The target was the bacterial tRNA(Ile)-lysidine synthase.

Target sequence: MDHLHQKLEMLKKNLQEMEKVAVAFSAGVDSTFLLKVAHEVLKDRMVAFTLHLQAIPSHELCEAKVFCQKEGIRQIVLDVDVLTIPHFCENPSDRCYHCKKAMFTRLIEAAAGLGFAHVVEGSNVDDMQDYRPGMRAISELGIASPLKEAGLTKQEIRELSNEMGLPTWNKPSFACLASRFAYGQTITPEGLRMVEQAEAKLASYGFRQYRVRVHDQLARIELEEDQISRFMQPEIYQEVVPYFKSLGFLYVTLDLDGFHSGNMKDYV

Starting nanobody, numbered sequentially along the chain: QLQLVESGGGLVQAGGSLRLSCTASGSINKMGWFRQGPGKEREFVAVIIIAIGSTYYVDSVKGRFTISRDNAKNTLYLQMNSLKSEDTAVYYCAAKVYRGGFRSYWGKGTRVTVSS

All structures and effects on binding were computed from models of the interface, and none was measured.

The predicted effect of the first step, I52T with S104T, was much weaker binding. Binder I52 had only grazed target E140 and L141, and binder S104 had brushed target E17; with threonine at both positions, the nanobody could not be placed reliably. Such faint contacts did not explain so large a loss, and the starting design remained the incumbent.

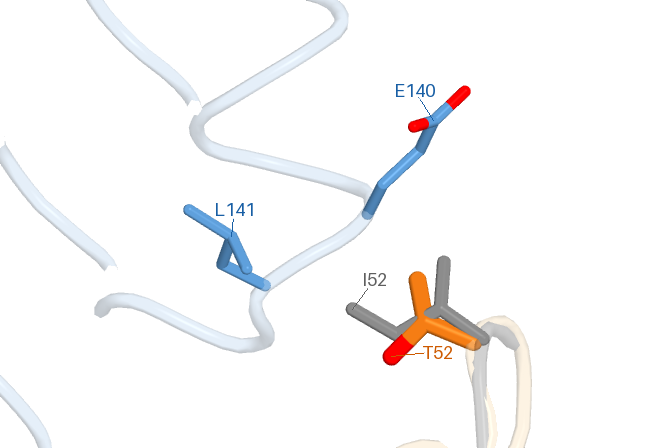
I52T, with the variant laid onto the earlier pose, showing the old side chain in gray, the new one in orange and target E140 and L141 in blue. These views use one predicted model apiece and draw its polar contacts as dashes; a bond that most other predictions lack is treated as absent in the text.

With I52W and G101R engineered into it, the nanobody was predicted to be a far looser partner. Binder I52 had sat at the margin of target E140 and L141, and binder G101 just within reach of target E149. The variant had no dependable binding mode. Both substitutions added considerable bulk, so crowding was plausible, though it could not be pinned on either.

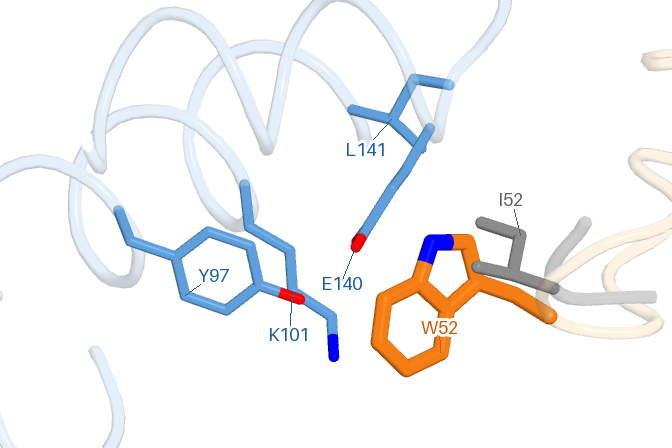
Binder I52W beside target Y97, K101, E140 and L141.

For K96G with G101K, the computed verdict was a greatly improved binder. Binder K96 had rested against target H118 and hydrogen-bonded to it, whereas glycine made no lasting contact. The new K101 traded a glancing approach to target E149 for a hydrogen bond to target N14, on a helix. Elsewhere, binder K30 picked up a hydrogen bond to target H118, and binder Y98 left target G142 and I143 for E149. The gain may have come from the new reach toward the helix, from the rearrangement, or from both. This variant became the incumbent.

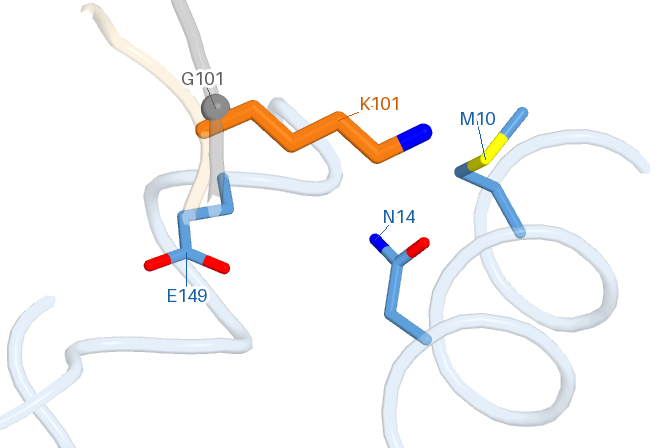
Binder G101K with target M10, N14 and E149.

The expected result of adding I49F and K101H was a steep fall in binding. Binder I49 had made a hydrophobic contact with target L141, and binder K101 had bonded to target N14, but the variant found no convincing position on the target. Phenylalanine may have been too large for the site, while histidine, shorter than lysine and mostly neutral, may have been a poor stand-in for it.

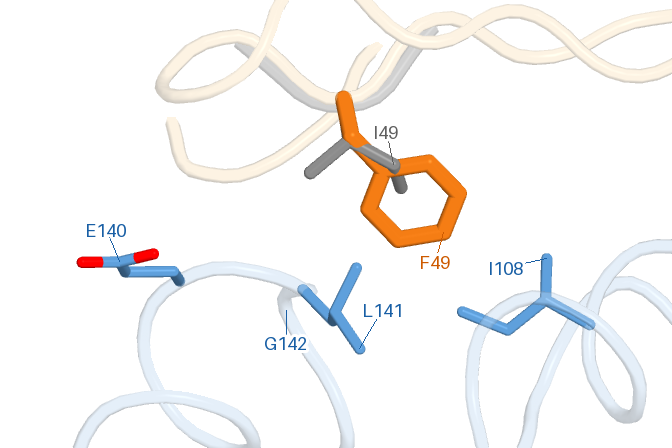
Binder I49F among target I108, E140, L141 and G142.

Given Y56N and Y98F, the nanobody was modelled as a looser partner than the incumbent. Binder Y56 had lain across target I108 and E109 on a helix; asparagine kept I108 and exchanged E109 for A112. Binder F98, lacking the tyrosine hydroxyl, met target G142 and A144 instead of E149. Both positions stayed engaged, but a small polar amide probably covered the helix less well than an aromatic ring.

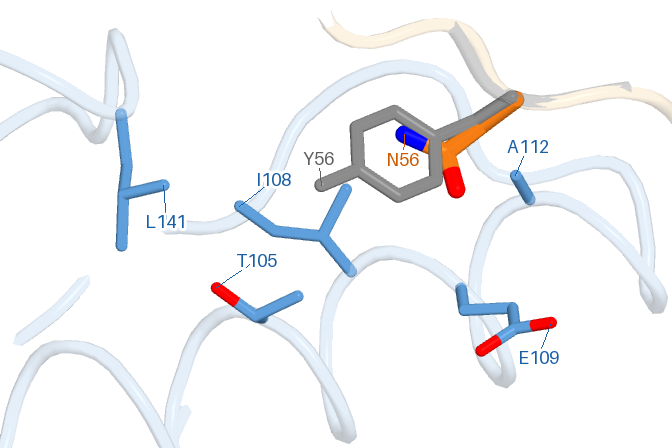
Binder Y56N with target T105, I108, E109, A112 and L141.

On I49L with K101P, the prediction was a severely impaired binder. No reliable complex emerged to show what became of binder I49's contact with target L141 or binder K101's bond to target N14. Leucine kept the size and hydrophobicity of isoleucine but moved its branch point, while proline removed the amine and constrained the loop. Either could have contributed.

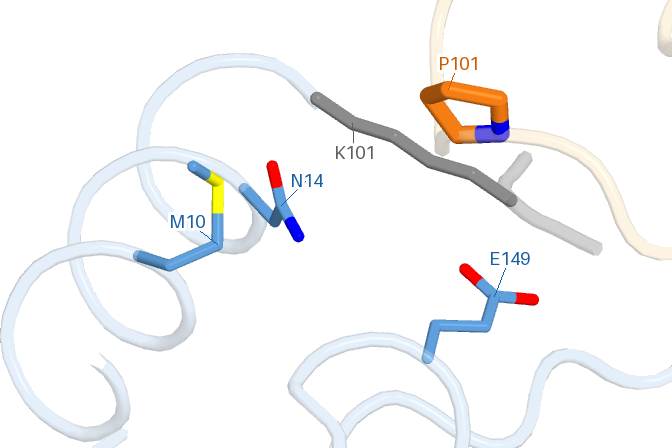
Binder K101P near target M10, N14 and E149.

The modelled effect of I49V with I52T was that binding became far weaker. Binder V49 still met target L141, but binder position 52, which leaned on L141 in the incumbent, shifted to target E140 as a threonine. Both substitutions trimmed nonpolar surface around the same leucine, which suggested that it needed to be well covered and that simply reaching it was not enough.

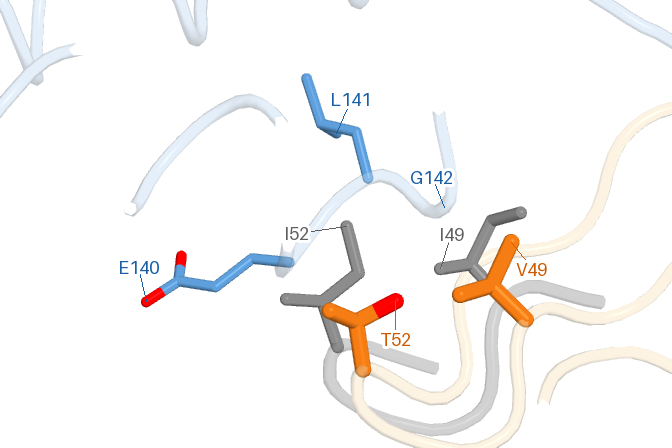
Binder I49V and I52T with target E140, L141 and G142.

With I52V and S104R built in, the target was expected to find the nanobody a much looser partner. Binder V52 also slipped from target L141 to E140. Where binder S104 had scarcely reached target H118, arginine lay against it and hydrogen-bonded to it, bonded to the backbone of target E17 and M18, and formed a salt bridge with target E19. However, binder K30 lost its bond to H118, and binder R42 its salt bridge with E19. The arginine seemed to compete for partners that were already engaged, although its effect could not be separated from the valine's.

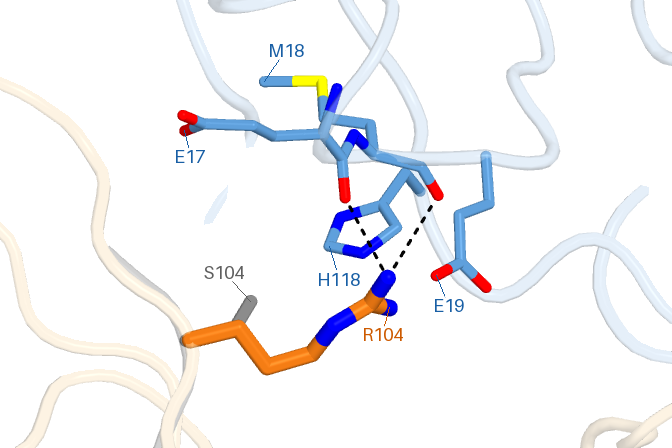
Binder S104R with target E17, M18, E19 and H118.

The K30V and Y56R variant drew a computed verdict of badly impaired binding. Binder K30 had hydrogen-bonded to target H118 and the backbone of target A117, and binder Y56 had covered target I108 and E109. The variant's position was too uncertain to read contacts from. A valine side chain could not have made the lysine's bonds, and arginine may have brought charge too near the hydrophobic I108.

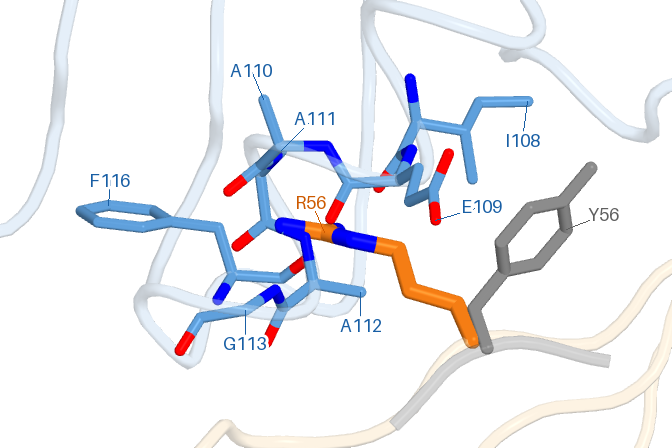
Binder Y56R, with the variant laid onto the earlier pose, beside target I108, E109, A110, A111, A112, G113 and F116.

The predicted consequence of Y98R with F102S was weaker binding. Binder position 98 gave up target E149 and only skimmed target S139. Binder F102 had nestled against target M18 and H118, whereas serine bonded to target E149 through both side chain and backbone. Binder K30 also lost its bond to H118, and binder I52 its contact with target L141. The new polar bonds apparently did not repay these losses.

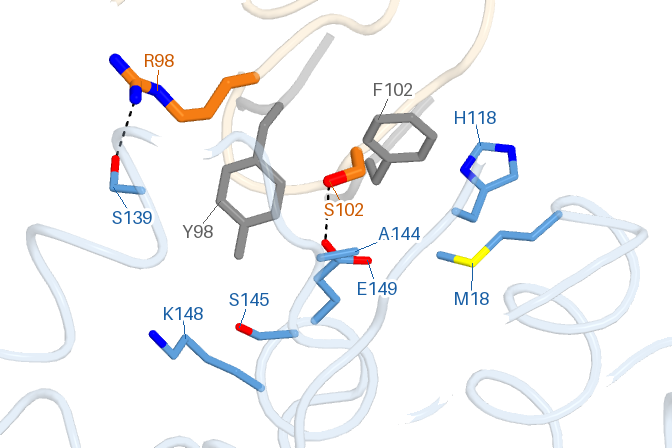
Binder F102S and Y98R with target M18, H118, S139, A144, S145, K148 and E149.

Once Y56M and S104H were introduced, the target was predicted to hold the nanobody less tightly. Binder M56 retained the tyrosine's contacts with target I108 and E109, and binder H104 turned a marginal approach to target H118 into close contact and a hydrogen bond. The contacts alone did not account for the decline. One possibility was that flexible methionine fitted the helix less well than a rigid ring.

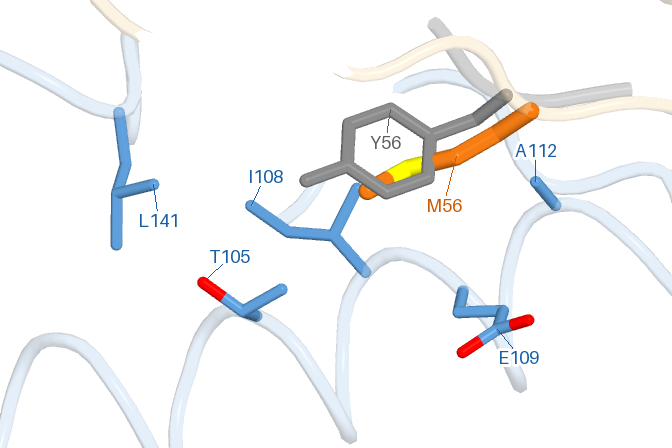
Binder Y56M with target T105, I108, E109, A112 and L141.

For I49R with G100N, the modelled verdict was a much poorer binder. Binder I49 had pressed against target L141, and binder G100 had lightly touched target E149; the variant yielded no trustworthy arrangement. A charged group was probably ill suited to the leucine surface, and replacing the glycine may also have restricted the loop.

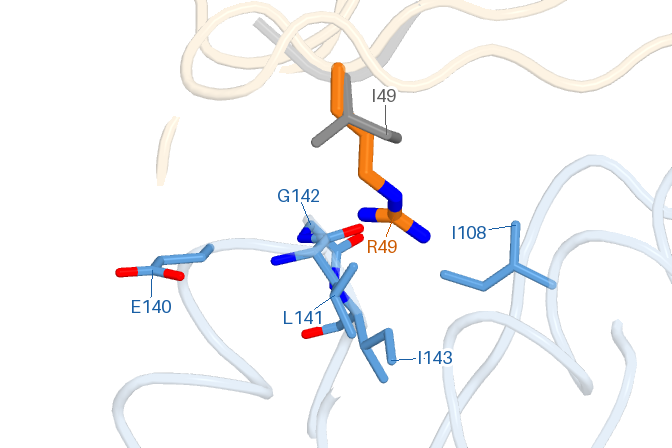
Binder I49R, with the variant laid onto the earlier pose, near target I108, E140, L141, G142 and I143.

Pairing I49R with Y98N was also predicted to give far weaker binding. The incumbent had set binder I49 against target L141 and binder Y98 against target E149, but this variant could not be placed with any certainty. Sharing I49R with the previous step made the arginine the natural suspect, although it was never tested alone.

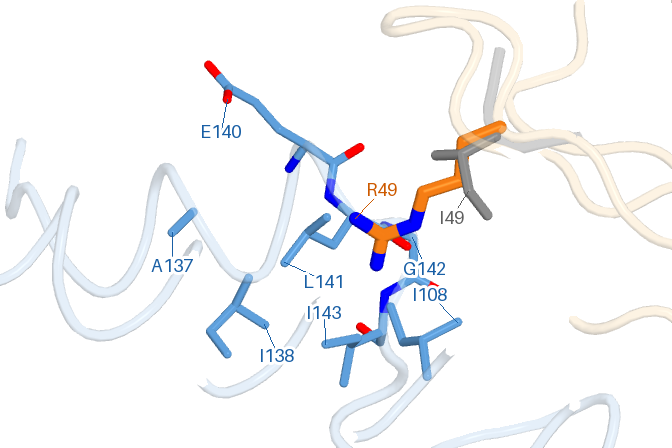
Binder I49R, with the variant laid onto the earlier pose, among target I108, A137, I138, E140, L141, G142 and I143.

Carrying Y98A and K101P, the nanobody was expected to be a looser partner. Binder A98 lost target E149 and found no stable replacement. Binder P101 hovered near target N14 and E149 without the lysine's hydrogen bond, and binder I52 came away from target L141. Because proline here still allowed a defined complex, the larger loss with I49L and K101P may have owed something to the leucine.

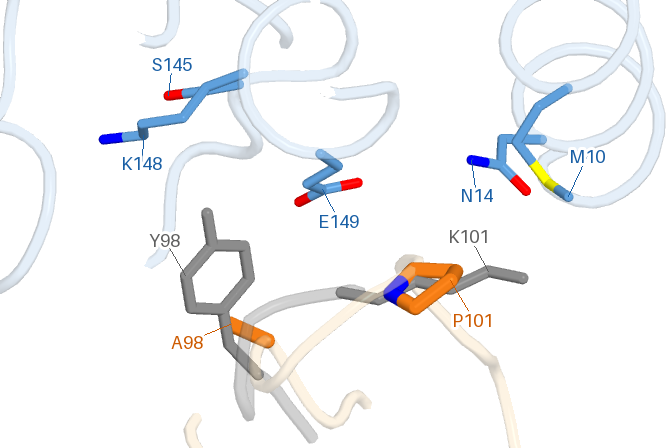
Binder K101P and Y98A with target M10, N14, S145, K148 and E149.

The computed verdict on G100L with S104G was a greatly impaired binder. Binder G100 and S104 had made only fleeting contact with target E149 and H118, respectively. Neither replacement engaged the target consistently, and binder Y98 lost its hold on E149. Removing a glycine at one point and adding one at another may have changed the preferred shape of this loop, CDR3.

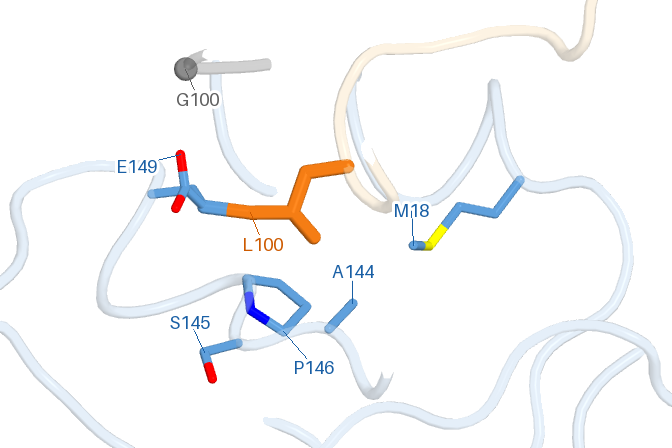
Binder G100L, with the old binder laid onto the new pose, beside target M18, A144, S145, P146 and E149.

The predicted effect of I28G with G96H was stronger binding. Binder position 28 had no persistent target contact before or after, whereas H96 settled against target H118, which glycine had not engaged. Further along CDR3, binder Y98 met target A144, and the backbones of binder G100 and F102 hydrogen-bonded to target E149 and N14, respectively. The histidine offered the more direct explanation, but an indirect contribution from G28 could not be excluded. Both substitutions were carried forward in the new incumbent.

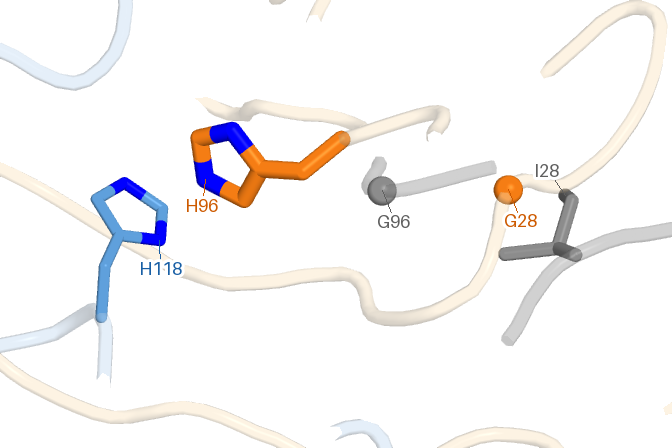
Binder G96H and I28G with target H118.

With I52R and F102Q engineered into that incumbent, the target was predicted to find it an essentially unchanged partner. Binder I52 had contacted target E140 and L141; arginine left the leucine and formed a salt bridge with E140, while approaching the like charge of the target's own K101. Binder Q102 kept the backbone bond to target N14 and the contacts with N14 and M18, but lost target E17 and H118. Binder Y98 moved against H118 and bonded to it as binder K30 let go, and the backbone of binder G100 bonded to N14. Gains and losses may have cancelled, and the incumbent stayed.

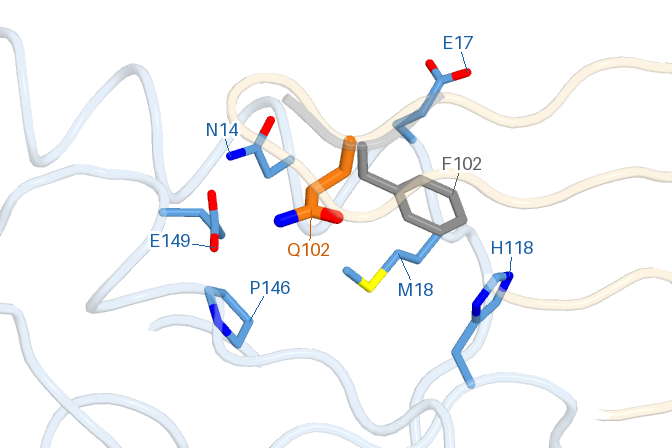
Binder F102Q with target N14, E17, M18, H118, P146 and E149.

The best design overall differed from the start by I28G, K96H and G101K. It was predicted to bind far better than the starting nanobody, through a confidently modelled interface.

Final sequence: QLQLVESGGGLVQAGGSLRLSCTASGSGNKMGWFRQGPGKEREFVAVIIIAIGSTYYVDSVKGRFTISRDNAKNTLYLQMNSLKSEDTAVYYCAAHVYRGKFRSYWGKGTRVTVSS

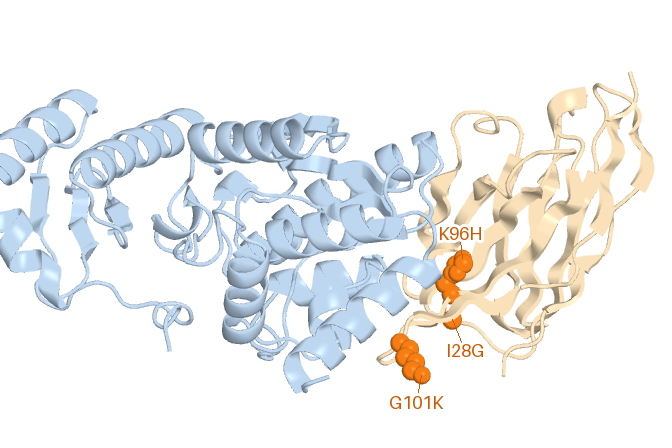
The whole final complex, with the target in pale blue, the binder in pale orange and the side chains that differ from the start as orange spheres.

Taken together, the predictions favored a binder that covered the target's nonpolar surface closely. That meant isoleucine at binder position 49 against target L141, and tyrosine at 56 across target I108 and E109. Binder I52 suited target E140 and L141, and binder F102 suited the surface around target M18, although the long polar pair R52 and Q102 did about as well. Binder residues that were never varied supplied further support: F34 and F44 around target A117, the R42 salt bridge to target E19, and backbone bonds from Y57 and D59 to target G113.

Around target H118, the models favored a hydrogen-bonding lysine at binder position 30 and histidine at 96, the latter accompanied by glycine at 28. In the rest of CDR3 they preferred tyrosine at 98 against target A144, glycine at 100 with its backbone bonded to target E149, lysine at 101, which ended up lying along target M10, and serine at 104.

Since substitutions always came in pairs, each single-position preference remained an inference. With that caution, the predictions argued against reshaping or charging binder position 49, putting a smaller residue or tryptophan at 52, replacing the tyrosines at 56 and 98, and placing larger residues at 100 or proline at 101. They also gave no reason to seek extra polar contacts from position 104, particularly at the expense of those the binder already made.